Designing a minibinder against a VRR-NUC domain-containing protein

The target, a VRR-NUC domain-containing protein from Comamonadaceae: MSNSSPTAHARNPDRLSVADYRVLVAKGTITLPSSSASEKTSKGAKRASPEEDLHRSCFEWADLQTMRHPILQYLVHVPNGGARSKGEAGKLKAMGTKPGIPDFVLPRARGSWRGLAIELKSDTGRLKEEQKFWLRGLEAEGYLTSVCRSLEAFEALVLAFLNGKPEPACVERGWNA

The starting binder, 63 residues long: MSIVAELAEIYEILAHIAMKMYKSGEIDSKGFRILSRLLRILAQLIRKAEADADADDDADDDQ

Structure prediction before any mutation:
Amino acid sequence: MSNSSPTAHARNPDRLSVADYRVLVAKGTITLPSSSASEKTSKGAKRASPEEDLHRSCFEWADLQTMRHPILQYLVHVPNGGARSKGEAGKLKAMGTKPGIPDFVLPRARGSWRGLAIELKSDTGRLKEEQKFWLRGLEAEGYLTSVCRSLEAFEALVLAFLNGKPEPACVERGWNA
Amino acid sequence: MSIVAELAEIYEILAHIAMKMYKSGEIDSKGFRILSRLLRILAQLIRKAEADADADDDADDDQ
Repeated sequence: MSNSSPTAHARNPDRLSVADYRVLVAKGTITLPSSSASEKTSKGAKRASPEEDLHRSCFEWADLQTMRHPILQYLVHVPNGGARSKGEAGKLKAMGTKPGIPDFVLPRARGSWRGLAIELKSDTGRLKEEQKFWLRGLEAEGYLTSVCRSLEAFEALVLAFLNGKPEPACVERGWNA
Repeated sequence: MSIVAELAEIYEILAHIAMKMYKSGEIDSKGFRILSRLLRILAQLIRKAEADADADDDADDDQ
């Protein structure tokens, strides 16, 4: 196993490949030119929970799709709670922040859908009653509404919405009426 | 084909590859987000190139 050229295989000078990007990321060759670099270097930066990681990945994927699908510029991530200072949490509540709003909302029509609303959950997370209230209400208004537990489910759902299709089998509609 | 169209095609290919790498397990969610941030830089370059091209066209519309 200690033989010969283990990394030379990955280079293909004629075209860009998945392996090329993997090498660039793994080696840290790609620089972080903006203020986000300070966030990565600071001690005590928060670690994302599995659900927070899901929220971030879903947004990043959707943002990538906006060039091809400009309607996605209207897809809004709603910050539902999380760790905040007591002063900031109280301020947001005083300004009308509501519990249970879906994590992503797209208030634009496509096909027979009047909009899209998505609740993100970890593998074992369950819907709270305020989340069910919002999902049922938006469904009644003609929104495509679903619960997604993976980036793959989120992708499938967003693409179904963009194509005017019903929800794919990999998402859930398990809220009670 | 214009530089804008070429960059947009490259962007779409790379975005597709990033999602394929994630689905195959070659990268995790953090790796996917790193690649996505790099692609955001490319998107900014495309938008600047579009704006520069539009400005040239608009300069002659008043005739």

The site is a helical surface where the target's Trp61, Leu64, Met67 and Leu151 offer hydrophobic packing among charged residues, including Asp53, Arg56, Glu60, Asp63, Arg68 and Glu155. The binder meets it with two helices. Every structure and effect on binding here is a model's judgment, computed rather than measured. Each variant mutates the best design so far and is compared with it.

What happens when the binder's Met19 goes to Val and Arg33 to Leu? Prediction: binding is about unchanged, so the starting design stays. In the first helix, Val19 keeps the target's Trp61 but no longer reaches Leu151 or Glu155. In the second, Leu33 packs on the target's Glu60, giving up arginine's salt bridge to Asp53 and hydrogen bond to Ser57. The binder shifts, and new packing by its Tyr22 and Phe32 may offset the losses.

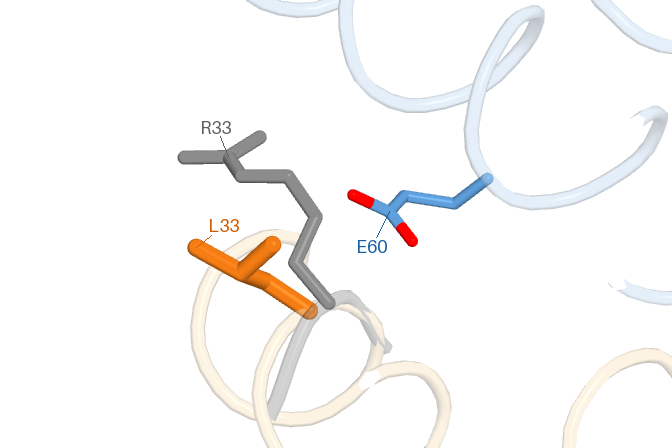
Arg33 to Leu near the target's Glu60, with the old side chain gray, the new one orange and target residues blue. Only one of the repeated predictions is pictured each time, with dashes for its possible hydrogen bonds; a bond that most other predictions lack is treated as absent in the text.

What about Phe32 to Thr with Arg33 to Asn? Prediction: the pair is strongly disfavored, and the model cannot place the binder reliably. Phe32 had packed on the target's Trp61 and Leu151. Shortening both neighbors plausibly strips too much hydrophobic and polar contact from the second helix.

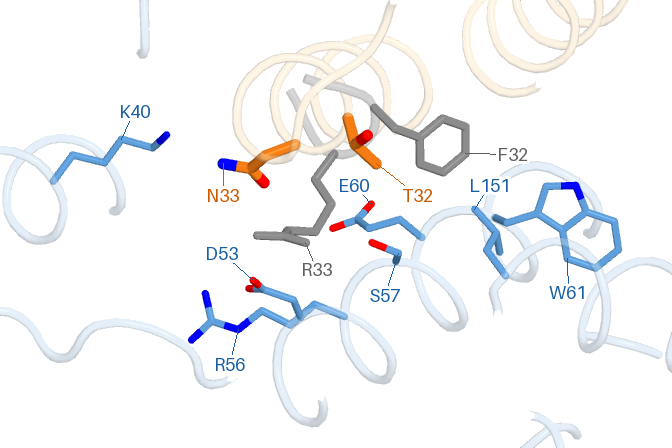
Phe32 to Thr and Arg33 to Asn, with target residues including Asp53, Glu60, Trp61 and Leu151.

How does Tyr11 to Arg fare alongside Leu35 to Val? Prediction: the variant is less likely to bind, and its placement is uncertain. Tyr11 had packed on the target's Leu64 and Met67 and hydrogen-bonded to the Leu64 backbone. Arginine may suit that greasy patch poorly, though changing Leu35, which has no lasting target contact, could also disturb the binder's fold.

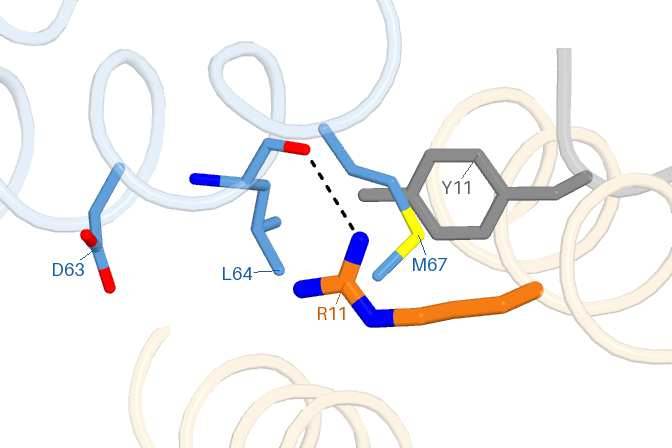
Tyr11 to Arg beside the target's Asp63, Leu64 and Met67.

What follows from Ala8 to Lys and Arg33 to His? Prediction: binding improves, and both mutations carry forward. Lys8 packs on the target's Met67, which alanine only grazed. His33 gives up the salt bridge to the target's Asp53 but hydrogen-bonds to Glu60 and packs on Arg56. A mostly neutral ring probably sits more comfortably there than another positive charge, although either mutation could explain the gain.

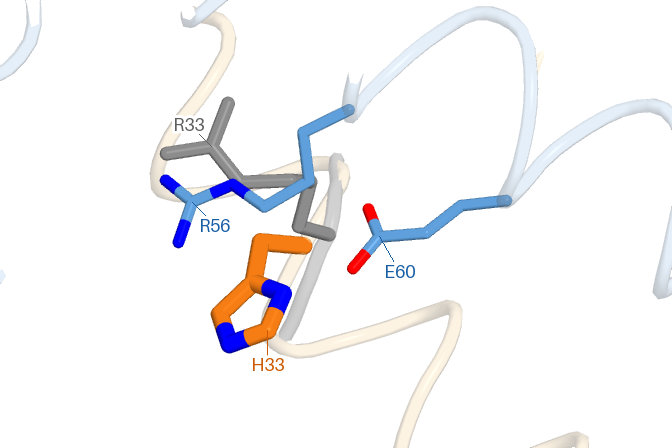
Arg33 to His with the target's Arg56 and Glu60.

Does it matter if Glu6 and Glu26 both become Asp? Prediction: the effect is essentially neutral, and neither is kept. These positions, in the first helix and the connecting loop, keep their charge and make no persistent target contact before or after.

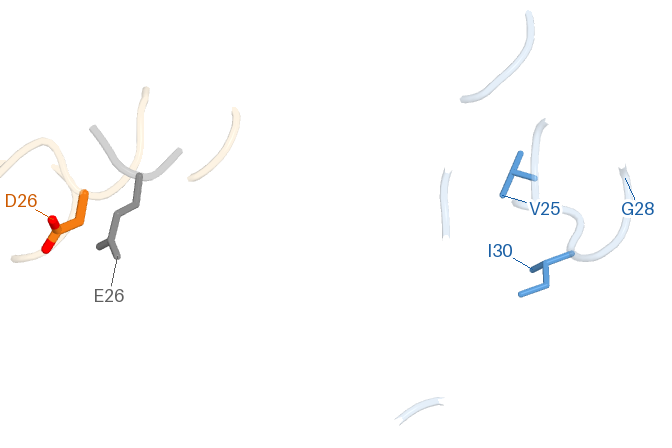
Glu26 to Asp, shown with the target's Val25, Gly28 and Ile30.

What do Ser36 to Ala and Arg47 to Tyr do? Prediction: the calculation favors them, giving a new best design so far. Ala36 packs on the target's Glu60 as serine did, and alanine generally suits a helix better. Farther along that helix, Tyr47 packs on the target's Met67, which arginine hardly reached. An aromatic ring against methionine is a plausible source of the gain.

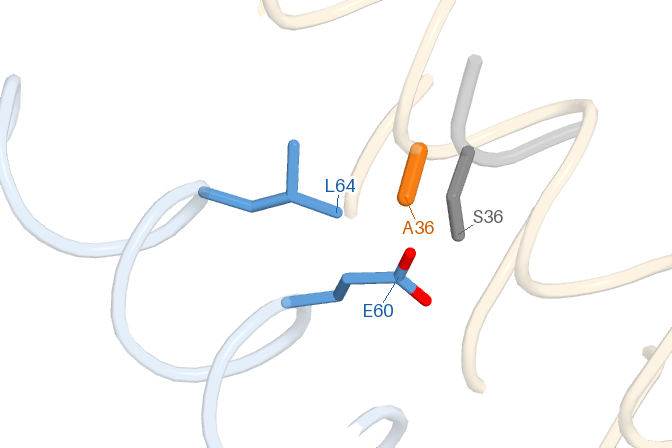
Ser36 to Ala near the target's Glu60 and Leu64.

And Ile17 to Arg with Glu26 to Ile? Prediction: binding stays about the same, so the pair is left behind. The binder shifts, but neither position holds on to the target in either form, which may explain why such large chemical changes matter little.

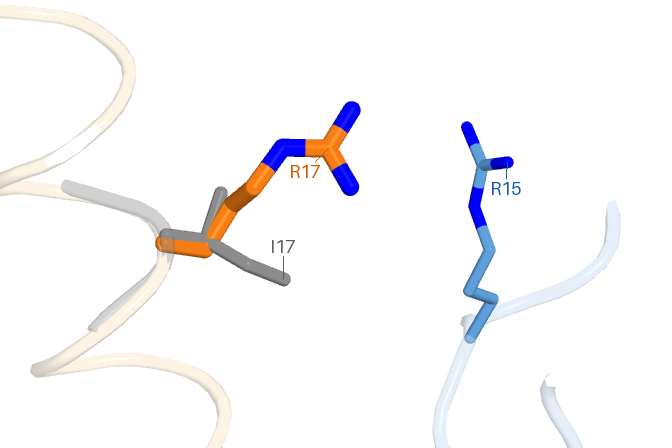
Ile17 to Arg, shown with the target's Arg15.

What comes of Met21 to Ile and Gly31 to Leu? Prediction: the effect is strongly negative, with no dependable bound arrangement. Neither original residue had a steady hold on the target, so lost contacts do not explain this. Extra bulk at position 31 or branching at 21 might upset how the binder's helices fit together.

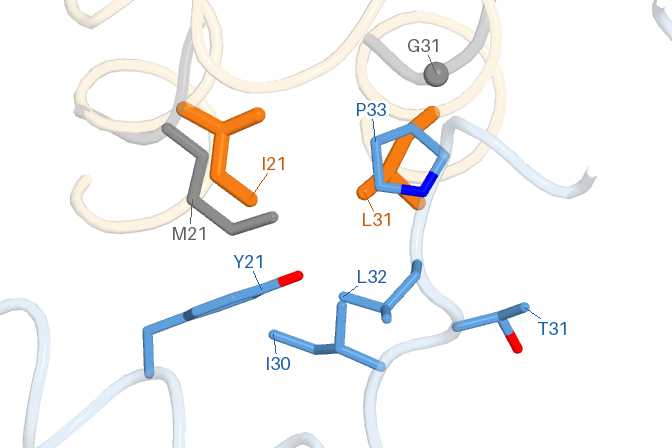
Met21 to Ile and Gly31 to Leu, with target residues including Tyr21, Ile30 and Leu32.

How about His33 to Asp with Leu39 to Phe? Prediction: binding is greatly reduced, and the model settles on no clear placement. His33 had hydrogen-bonded to the target's Glu60, and aspartate would bring a negative charge near both that residue and Asp53. Leu39 had packed on the target's Leu64, where a ring might crowd the fit. Either could be responsible.

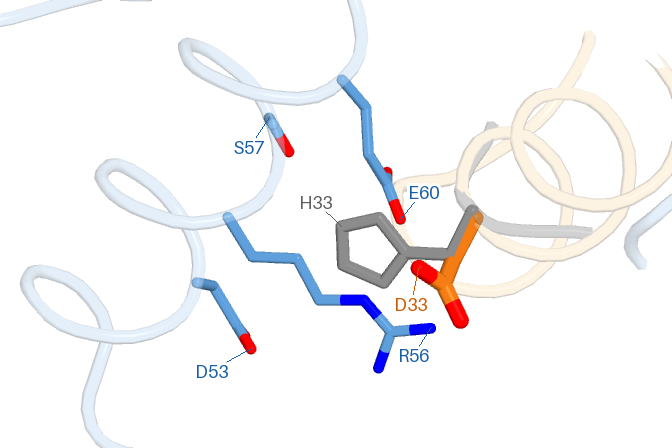
His33 to Asp among the target's Asp53, Arg56, Ser57 and Glu60.

What if Ile17 goes to Phe and the loop's Ile27 to Trp? Prediction: the variant is far less likely to bind, and its position on the target is unresolved. Neither isoleucine made regular target contact, leaving the cause unclear. Position 17 tolerated arginine earlier, but these large rings may disturb the binder's own packing.

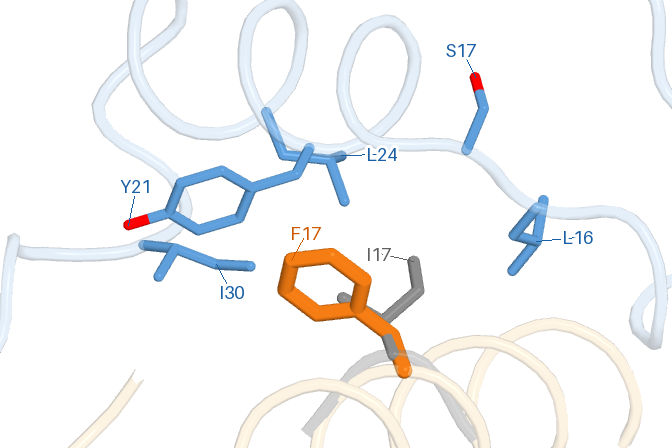
Ile17 to Phe, with target residues including Leu16, Tyr21 and Leu24.

How do Ser29 to His and Phe32 to Trp fare? Prediction: the calculation strongly disfavors the pair. Ser29 only brushed the target's Asp53 and Ser57, whereas His29 packs on the former and hydrogen-bonds to the latter. Trp32 keeps the target's Trp61 but trades Leu151 for Leu64 as the binder shifts. The contacts alone do not account for so large a drop.

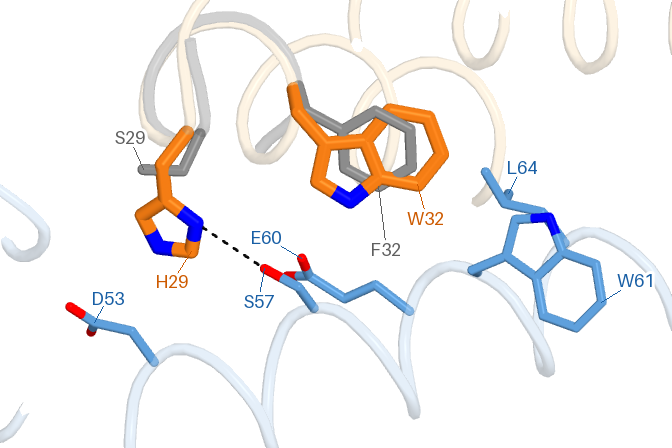
Ser29 to His and Phe32 to Trp, with the target's Asp53, Ser57, Glu60, Trp61 and Leu64.

What is the effect of Asp28 to Leu with Ile46 to Met? Prediction: binding is much weaker, with no trustworthy placement. The loop's Asp28 lay near the target's Glu39, so its removal might have eased repulsion, but aspartate can also stabilize the start of a helix. Ile46 had packed on the target's Met67, and flexible methionine may fit less well. The two effects cannot be separated here.

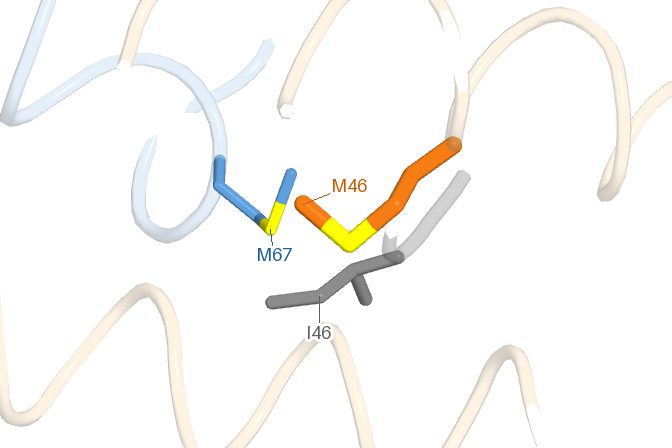
Ile46 to Met beside the target's Met67.

What about Glu12 to Asn and Ala43 to Met? Prediction: the variant binds more tightly and becomes the best design so far. Asn12 still packs on the target's Arg68 but loses the salt bridge. Met43 reaches the target's Met67, which alanine scarcely met. That hydrophobic packing may outweigh the lost charge pair, along with a shift that takes the binder's Ala15 off the target's Leu64.

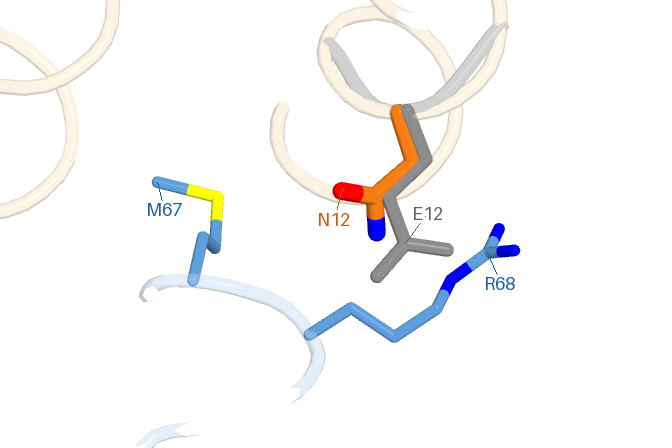
Glu12 to Asn with the target's Met67 and Arg68.

What happens if His33 returns to Arg while Ala51 goes to Val? Prediction: binding is reduced, so both are dropped. By now His33 hydrogen-bonds to the target's Asp53 and Glu60. Arg33 replaces those bonds with a salt bridge to the target's Asp53 and a hydrogen bond to Ser57. Position 51 stays clear of the interface, so the result suggests that histidine fits better at 33, though valine could cost some helix stability.

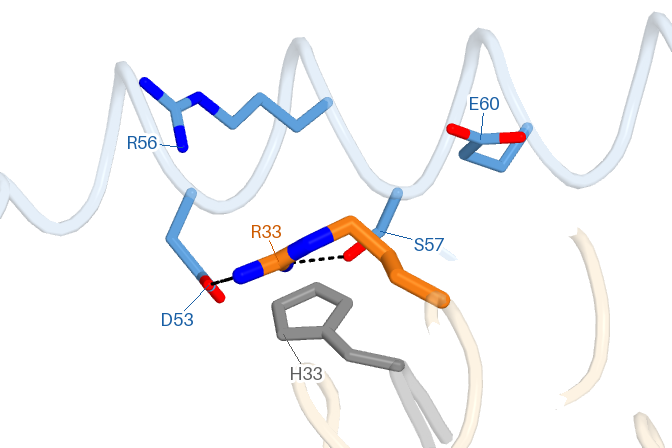
His33 to Arg among the target's Asp53, Arg56, Ser57 and Glu60.

How does His16 to Asp fare with Lys30 to Glu? Prediction: the effect is positive, and both are kept. His16 had no steady partner, while Asp16 forms a salt bridge with the target's Arg68, restoring a charge pair one helical turn from position 12. Glu30 loses lysine's faint touch on the target's Glu39, so the new bridge is the likelier explanation.

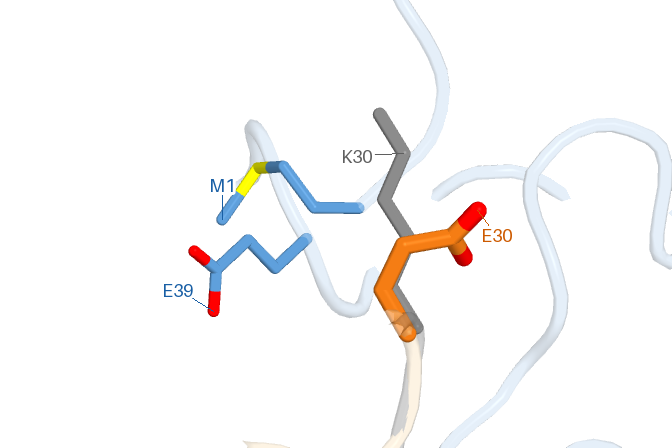
Lys30 to Glu, shown with the target's Met1 and Glu39.

What do Ala15 to Phe and Phe32 to Trp do together? Prediction: the variant is more likely to bind, and both carry forward. Ala15 only skimmed the target's Gln65, whereas Phe15 packs on Trp61, Leu64 and Gln65, apparently filling unused space. Trp32 retains the target's Trp61 and Leu151, adds packing on Ser57 and hydrogen-bonds to Glu60, which phenylalanine's ring cannot do. Tryptophan fared badly alongside His29 in an earlier design, so its value may depend on its neighbors.

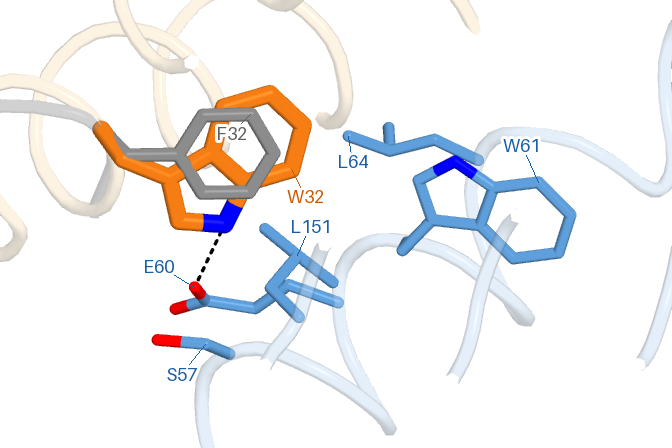
Phe32 to Trp with the target's Ser57, Glu60, Trp61, Leu64 and Leu151.

That variant is the best overall, predicted to bind far better than the start and modelled with a confident interface: MSIVAELKEIYNILFDIAMKMYKSGEIDSEGWHILARLLRILMQLIYKAEADADADDDADDDQ

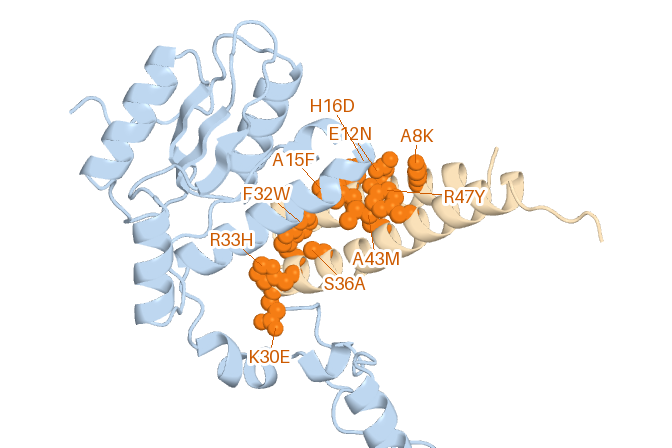
The final complex, with the target pale blue, the binder pale orange and side chains that differ from the start as orange spheres.

The predictions favor broad hydrophobic coverage of this target. The binder's Phe15, Met19, Tyr22 and Trp32 cover the target's Trp61 and Leu151. Its Tyr11, Phe15, Leu39 and Met43 meet the target's Leu64, while Lys8, Tyr11, Met43, Ile46 and Tyr47 gather around the target's Met67. Longer or aromatic side chains in place of alanine at binder positions 8, 15 and 43 each appear in a favored variant.

Around that core, the predictions favor matched polar partners: the binder's Asp16 for the target's Arg68, Lys23 for Glu155 and Arg40 for Asp63. They also favor small residues at binder positions 29 and 36, and histidine at 33 to hydrogen-bond with the target's Asp53 and Glu60.

The changes to avoid, by these calculations, are shrinking binder positions 32 and 33 together, putting an acid at 33, replacing the ring at 11 with arginine, and adding bulk at 27, 29, 31 or 39. Every mutation was tried as part of a pair, so these preferences for individual positions remain inferences.